# Side-chain replacements in a minibinder for a HicB family antitoxin

This site asks a binder to deal with exposed backbone, nonpolar surface and charge all at once. A strand offers hydrogen-bonding groups, while the helix beside it presents isoleucine, leucine and tyrosine side chains bordered by glutamates and lysines. The target is a bacterial HicB family antitoxin from a type II toxin-antitoxin system.

Target sequence: MKESALYAKIVEWSEEDQCFVGSAPGLVYGGCHGLDEKEVFDKLCQIVDEIIQLYHQEGKSLPPPTAGRDLANSLQQIA

Starting 68-residue minibinder: MKRKVVKGKDGKRMFVFDDETGAVWYFDLPDLTPKDIEELLKLDPELGKEIIELFPEFADVVKEILSR

The predicted pose of the binder on its target:
Amino acid sequence: MKESALYAKIVEWSEEDQCFVGSAPGLVYGGCHGLDEKEVFDKLCQIVDEIIQLYHQEGKSLPPPTAGRDLANSLQQIA
Amino acid sequence: MKRKVVKGKDGKRMFVFDDETGAVWYFDLPDLTPKDIEELLKLDPELGKEIIELFPEFADVVKEILSR
Repeated sequence: MKESALYAKIVEWSEEDQCFVGSAPGLVYGGCHGLDEKEVFDKLCQIVDEIIQLYHQEGKSLPPPTAGRDLANSLQQIA
Repeated sequence: MKRKVVKGKDGKRMFVFDDETGAVWYFDLPDLTPKDIEELLKLDPELGKEIIELFPEFADVVKEILSR
């Protein structure tokens, strides 16, 4: 889903939890974690896609984009 | 002020939408703990009704926490 590409996705190691944790700042937080970094990233992509669908089903506007080549170009143009 | 619990399409995921902050909290059911549920109910006790309706397997946990 192309709308998923508008949101930065982070997978990072948590020393406290001893696992990888996935999040999308401004969109989704919480229990996306696991011991395989690539699997966590794949799961995070699926979660983001499902959340976007839920926003559409509820008739709610998506949060502001946090990533994307078009966004990066806009930020550079402001500077 | 609106918060809403939504069940994922495979039935193994819980999403909590928080319109006040604009964020979504995600929980995978194998990893969902009574402490996670307690924190959600502190935020909004009315979520307990939605959690029980969508995830009956947590009904005893929700009721125990709300009875404190």

All structures and effects described here come from computation, not from experiment. Replacements are always in the binder, and each design is built from the best design so far.

## p.Gly8Lys and p.Asp28Gln

Binder Gly8 sits in a loop and grazes target Glu50, while Asp28, on the binder's third strand, forms a salt bridge with target Lys43. Versus the starting design, the variant with lysine and glutamine here is predicted to be the weaker binder.

It cannot be placed reliably on the target, so its contacts are unknown. Losing the charge pair or the flexibility of glycine could be responsible. Neither replacement is kept.

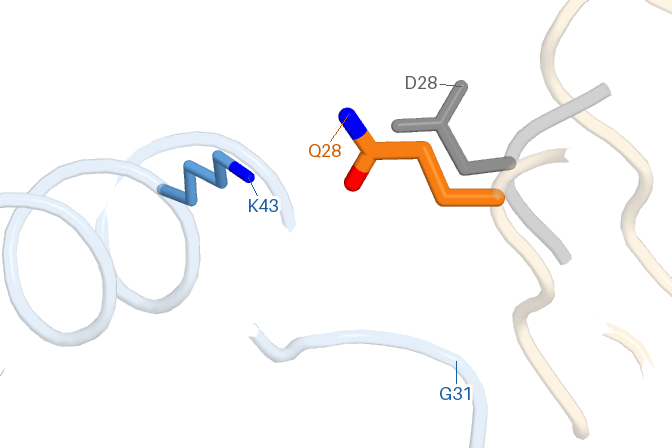
Close-up of p.Asp28Gln, with the old side chain gray, the new one orange, and target Gly31 and Lys43 blue. Each close-up shows one of several predicted models, with close polar atoms joined by dashes; the discussion ignores those that don't recur across predictions.

## p.Phe15Met and p.Asp28Tyr

Phe15, on the binder's second strand, rests against Glu50, Ile51 and Leu54 of the target helix, and binder Asp28 pairs with target Lys43. As far as binding the target goes, changing them to methionine and tyrosine is predicted to be detrimental.

No dependable arrangement of the complex emerges. Flexible methionine may cover the helix less well than a ring, and tyrosine lacks the charge of aspartate. The starting design stays.

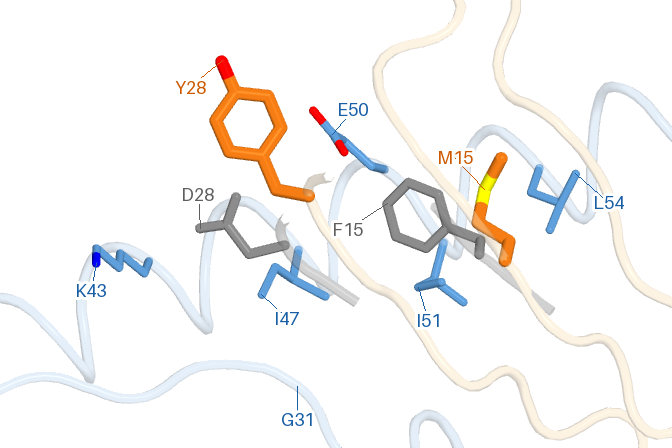
p.Phe15Met and p.Asp28Tyr, shown with target Lys43, Glu50, Ile51 and Leu54.

## p.Phe15Asp and p.Phe17Ala

Binder Phe15 shares the target helix with its strand neighbour Phe17, which covers target Leu54 and Tyr55. In this binder, replacing the pair with aspartate and alanine reduces predicted binding.

The binding geometry is again uncertain. Removing both rings probably sacrifices nonpolar packing, and aspartate would bring a negative charge near target Glu50. Both replacements are dropped.

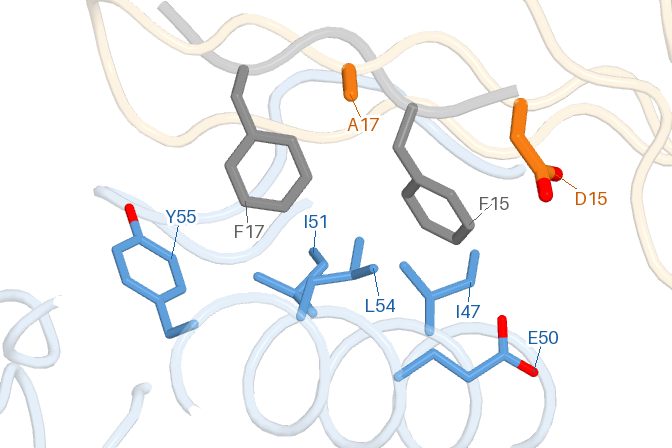
p.Phe15Asp and p.Phe17Ala beside target Glu50, Ile51, Leu54 and Tyr55.

## p.Tyr26Ala

On the binder's third strand, Tyr26 makes backbone hydrogen bonds with target Tyr29 and Gly31, and lies against target Gly31, Cys32, Lys43 and Ile47. Versus the starting design, the alanine variant is predicted to be the stronger binder.

The backbone bonds survive, although the ring's packing is gone and binder Trp25 leaves target Gly30. Binder Arg13 now reaches target Ile47, and binder Val24 meets target Val28, which suggests that the bulky ring keeps its neighbours from settling. This becomes the best design so far.

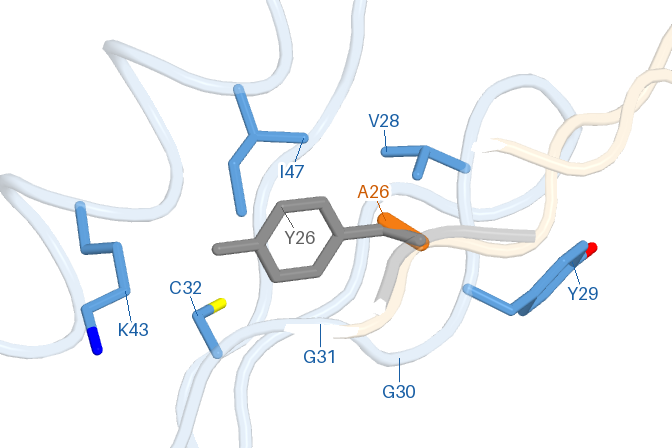
p.Tyr26Ala among target Val28, Tyr29, Gly31, Cys32, Lys43 and Ile47.

## p.Lys4Arg and p.Ala23Val

Lys4, on the binder's first strand, forms a salt bridge with target Glu58, and Ala23, on its third, touches target Tyr29. For binding the target, arginine and valine at these positions are computed to be beneficial.

Arg4 keeps the salt bridge, though it lies near the like charge of target Lys60. Val23 covers target Gly26 as well as Tyr29, while binder Lys9 loses a hydrogen bond to target Gln53. The added packing may explain the gain, but neither replacement is tested alone. Both are carried forward.

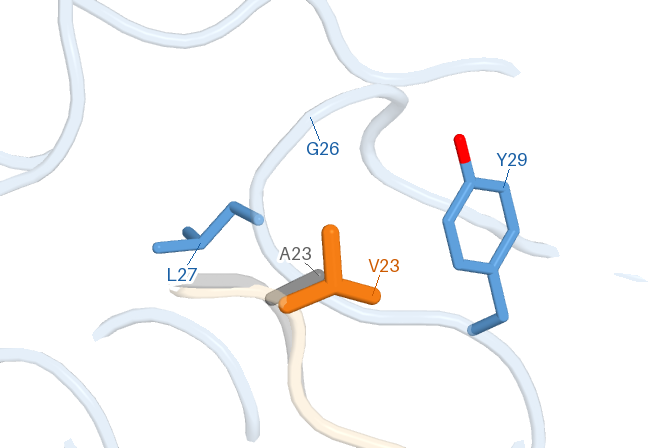
p.Ala23Val next to target Gly26, Leu27 and Tyr29.

## p.Gly8Thr and p.Phe27Tyr

Binder Gly8 only brushes target Glu50, and Phe27, on the binder's third strand, is similarly peripheral to target Gly31. In this binder, introducing threonine and tyrosine does not appreciably alter predicted binding.

Both new residues remain at the fringe. Binder Phe15 gains contact with target Ile47, while binder Lys9 loses its backbone hydrogen bond to target Glu50, and these changes may offset each other. Neither replacement is kept.

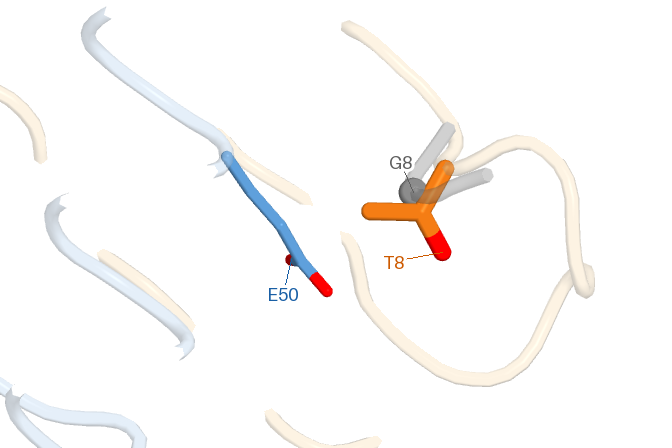
p.Gly8Thr alongside target Glu50.

## p.Val24Ala

Binder Val24 pairs its backbone with Leu27 and Tyr29 of the target strand and nestles against target Val28 and Ile51. Versus the best design so far, the alanine variant is predicted to be about an equally good binder.

Ala24 retains the hydrogen bonds and the Val28 contact. It lets go of target Ile51, but binder Phe17 picks that residue up, perhaps compensating. Valine stays for now.

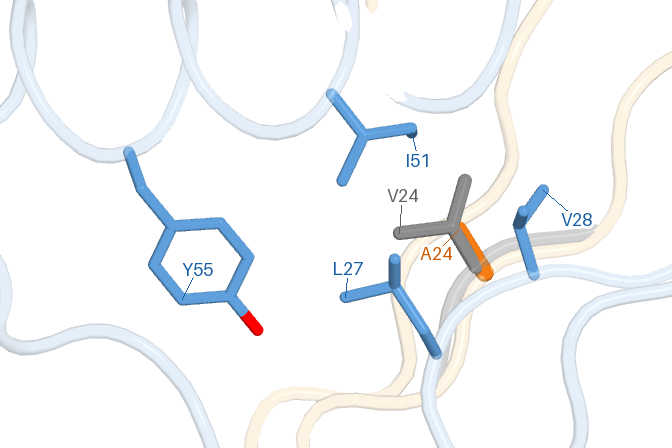
p.Val24Ala with target Leu27, Val28, Ile51 and Tyr55.

## p.Arg4Val, p.Gly22Lys and p.Val23Arg

Binder Arg4 pairs with target Glu58. On the binder's third strand, the backbone of Gly22 hydrogen-bonds to target Tyr55, and Val23 covers target Gly26 and Tyr29. As far as binding goes, the three replacements together are expected to be detrimental.

Val4 makes no lasting contact, Lys22 loses the hydrogen bond and merely skims target Gly26, and Arg23 keeps only target Tyr29. Binder Asp31 also loses its hydrogen bond to target His33. Any of these losses could matter, and the design is set aside.

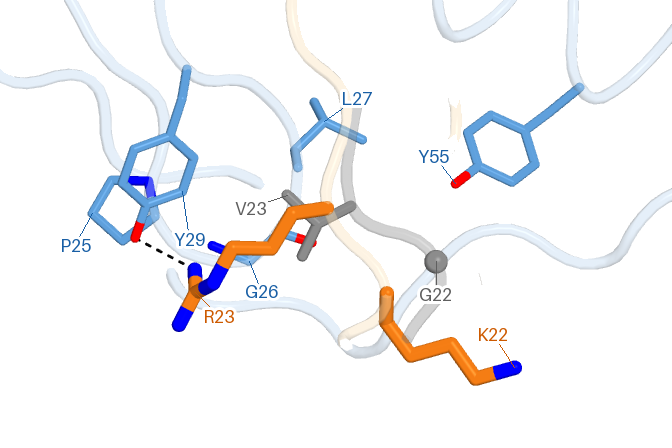
p.Val23Arg and p.Gly22Lys near target Gly26, Tyr29 and Tyr55.

## p.Val23Gly and p.Ala26Tyr

This design removes the side chain of binder Val23, which lies on target Gly26 and Tyr29, and restores tyrosine at binder Ala26, whose backbone pairs with target Tyr29 and Gly31. The combination greatly reduces predicted binding.

Gly23 hardly reaches the target. Tyr26 regains much of its earlier packing, but binder Arg13 and Val24 lose target Ile47 and Val28, respectively. That reversal fits the idea of an obstructing ring, although losing valine may also contribute. Val23 and Ala26 remain in the binder.

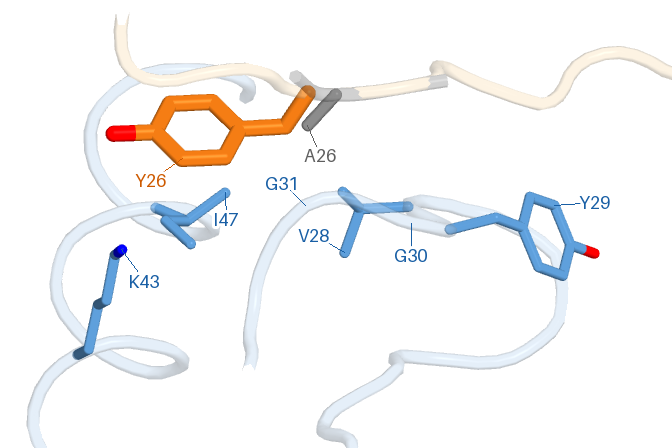
p.Ala26Tyr with target Val28, Tyr29, Gly31, Lys43 and Ile47.

## p.Phe15Trp, p.Trp25Met and p.Asp28Gln

Binder Phe15 sits on target Glu50, Ile51 and Leu54. On the binder's third strand, Trp25 leans on target Tyr29, and Asp28 now only grazes target Gly31 and Lys43. Versus the best design so far, the triple variant is predicted to be a far weaker binder.

Its placement is too uncertain to assign contacts. Tryptophan may be too large for position 15, and methionine gives up an aromatic contact, but these are conjectures. Nothing is carried forward.

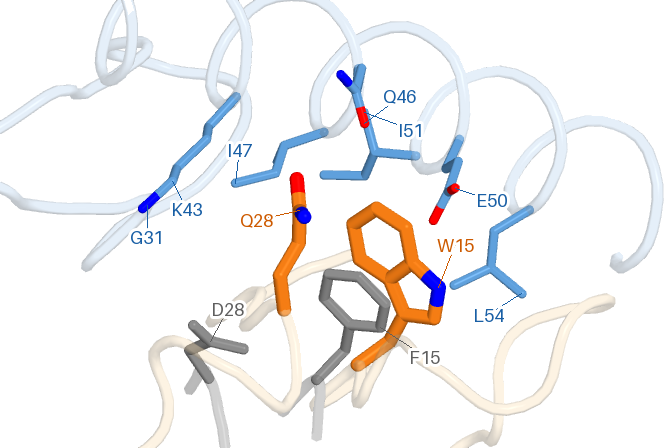
p.Phe15Trp and p.Asp28Gln, shown with target Gly31, Lys43, Glu50, Ile51 and Leu54.

## p.Phe17Val

The ring of binder Phe17 covers Leu54 and Tyr55 on the target helix. As far as binding the target goes, shrinking it to valine is predicted to be roughly neutral.

Val17 makes only glancing contact with target Leu54, and binder Phe15 loses its hold on that residue too. The contacts do not explain why this costs so little, but a ring at position 17 appears dispensable. The best design so far is unchanged.

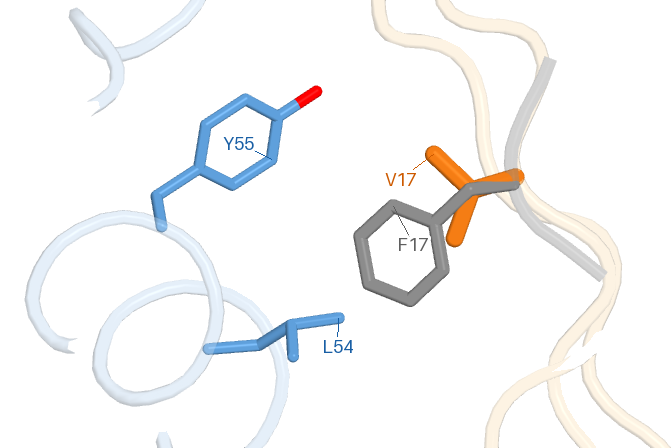
p.Phe17Val facing target Leu54 and Tyr55.

## p.Val6Leu, p.Phe17Val and p.Val24Ala

Val6, on the binder's first strand, touches target Leu54. Binder Phe17 covers target Leu54 and Tyr55, and binder Val24 meets target Val28 and Ile51. In this binder, lengthening the first side chain while shrinking the other two boosts predicted binding.

Leu6 spans target Leu54, Tyr55 and Glu58, Val17 rests on target Tyr55, and Ala24 keeps the contacts of valine. Binder Phe15 extends to target Val28 and Ile47, and binder Arg4 settles against target Glu58, although binder Asp19 loses its salt bridge with target Lys60.

Each smaller residue is about neutral alone, so leucine probably matters, perhaps by using room that they free. All three replacements are carried forward.

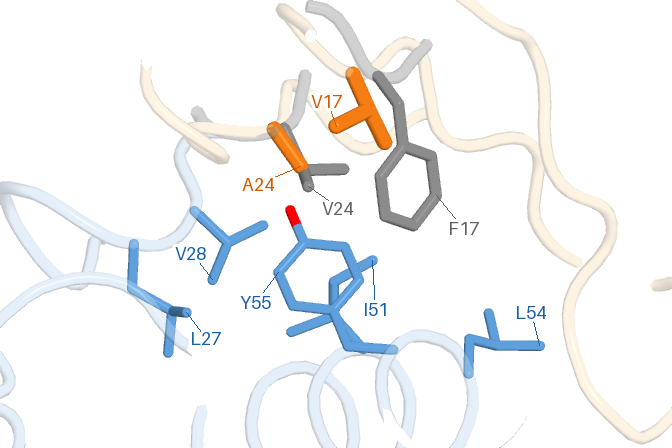
p.Val24Ala and p.Phe17Val among target Leu27, Val28, Ile51, Leu54 and Tyr55.

## p.Leu6Lys, p.Phe15Tyr and p.Ala26Glu

Binder Leu6 lies across target Leu54, Tyr55 and Glu58, and binder Phe15 across target Val28, Ile47, Glu50, Ile51 and Leu54. Binder Ala26 contributes backbone pairing. Versus the best design so far, the more polar variant is expected to be the weaker binder.

Lys6 forms a salt bridge with target Glu58 as binder Arg4 loses its own. Tyr15 hydrogen-bonds to target Glu50 but leaves Val28, and Glu26 bonds to the backbone of target Gly31 and Cys32. The new polar contacts probably fail to repay the lost packing and the cost of shedding water. The replacements are dropped.

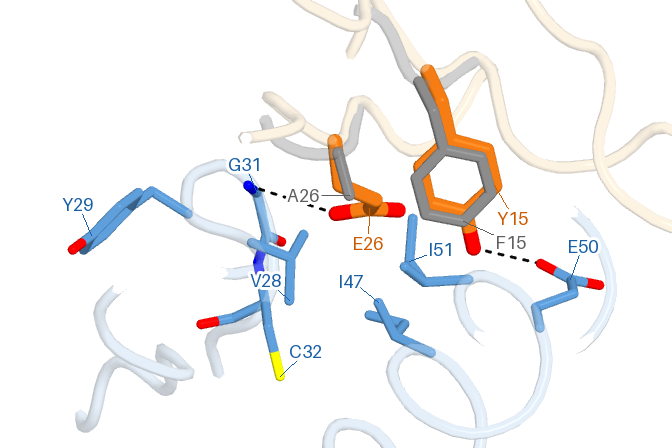
p.Phe15Tyr and p.Ala26Glu with target Val28, Gly31, Cys32, Ile47 and Glu50.

## p.Met1Ser, p.Trp25Tyr and p.Arg68Gln

The binder's terminal residues, Met1 and Arg68, have no persistent contact with the target, whereas its Trp25 leans on target Tyr29. For binding the target, this set of replacements is computed to be beneficial.

Tyr25 keeps the aromatic contact, and both termini stay clear of the interface. The contacts do not account for the gain or show which replacement produces it. All three enter the best design so far.

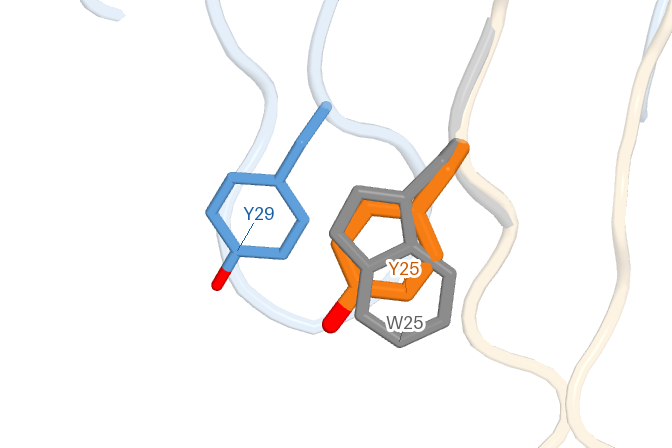
p.Trp25Tyr beside target Tyr29.

## p.Gly8Thr

Binder Gly8, now lightly touching target Glu50 and Leu54, becomes threonine with no accompanying change. In this binder, the replacement reduces predicted binding.

Thr8 presses against target Glu50, and binder Asp10 is no longer close to that like charge. However, binder Lys9 loses its backbone bond to the same glutamate, and binder Leu6 loses target Tyr55. The earlier, neutral design with threonine also lacks the Lys9 bond, so disturbed leucine packing may be the difference. Glycine stays.

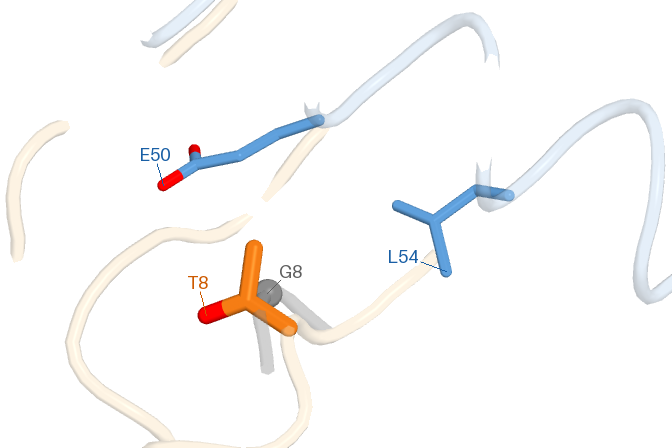
p.Gly8Thr with target Glu50 and Leu54.

## p.Gly22Val

Binder Gly22 hydrogen-bonds through its backbone to target Tyr55. Versus the best design so far, the valine variant is predicted to be a much weaker binder.

Val22 only skims target Gly26 and Tyr55, and the binder shifts on the target. Its third strand gains contacts, but its Arg4 no longer lies against target Glu58 and Lys60, and its Leu6 leaves target Leu54. A branched side chain probably cannot fit the original arrangement. Glycine is retained.

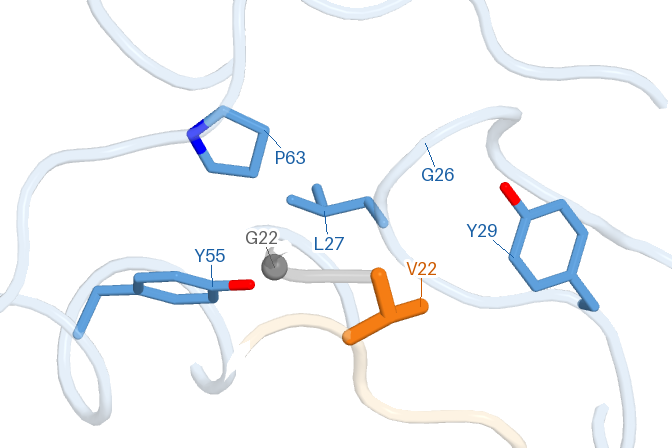
p.Gly22Val among target Gly26, Leu27, Tyr29, Tyr55 and Pro63.

## p.Phe15Leu, p.Val23Leu and p.Asp31Met

Binder Phe15 bridges target Val28 and the helix, binder Val23 covers target Gly26 and Tyr29, and Asp31, in a binder loop, grazes target His33. As far as binding goes, these replacements are predicted to be strongly detrimental.

Leu23 adds target Leu27, and Met31 rests on target His33, but Leu15 holds only target Ile51. Binder Arg4 and Leu6 also lose packing. Losing the ring's broad coverage is a plausible cause, though it is not isolated. None of the three is kept.

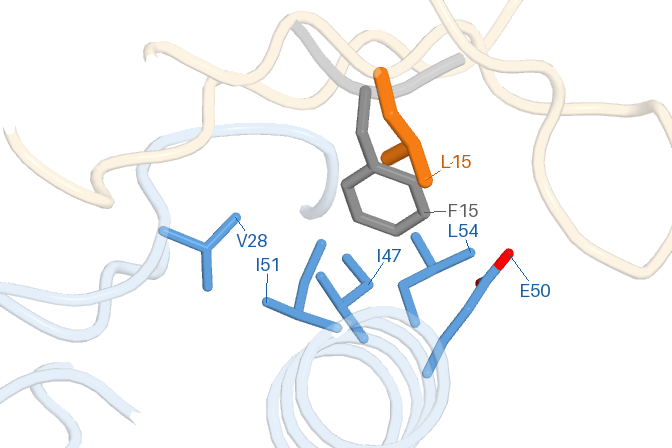
p.Phe15Leu facing target Val28, Ile47, Glu50, Ile51 and Leu54.

## The accumulated replacements

The best design overall carries p.Met1Ser, p.Lys4Arg, p.Val6Leu, p.Phe17Val, p.Ala23Val, p.Val24Ala, p.Trp25Tyr, p.Tyr26Ala and p.Arg68Gln. It is predicted to bind far better than the starting design, and its interface is modelled with confidence.

Final sequence: SKRRVLKGKDGKRMFVVDDETGVAYAFDLPDLTPKDIEELLKLDPELGKEIIELFPEFADVVKEILSQ

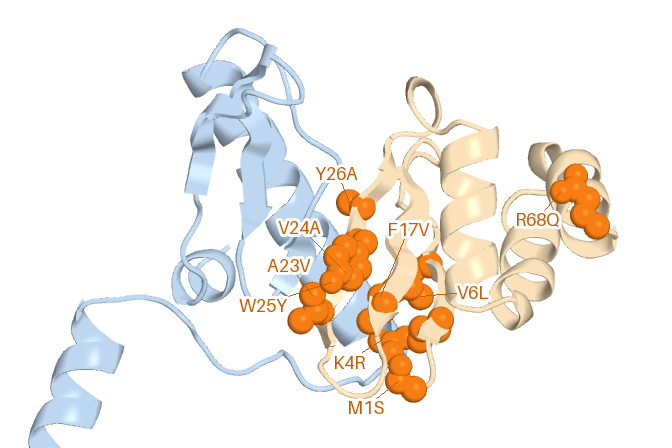
The whole final complex, with the target pale blue, the binder pale orange and the side chains that differ from the start as orange spheres.

## What this target wants from a binder

Along the target strand, the predictions favor backbone pairing through small residues: binder Ala24 with target Leu27 and Tyr29, and binder Ala26 with target Tyr29 and Gly31. Valine is also tolerated at position 24. Binder Val23 and Tyr25 supply compact nonpolar and aromatic packing around target Tyr29.

Over the target helix, they favor nonpolar coverage from binder Phe15 and Leu6, with valine sufficient at position 17. Every design that replaces Phe15 fares worse, though always alongside other changes. At the rim, binder Arg4 and Arg13 pair with target Glu58 and Glu50, respectively.

The predictions also favor keeping glycine at binder position 8 and especially at 22. They argue against a bulky ring at binder position 26, and against trading nonpolar packing on the helix for extra hydrogen bonds or salt bridges.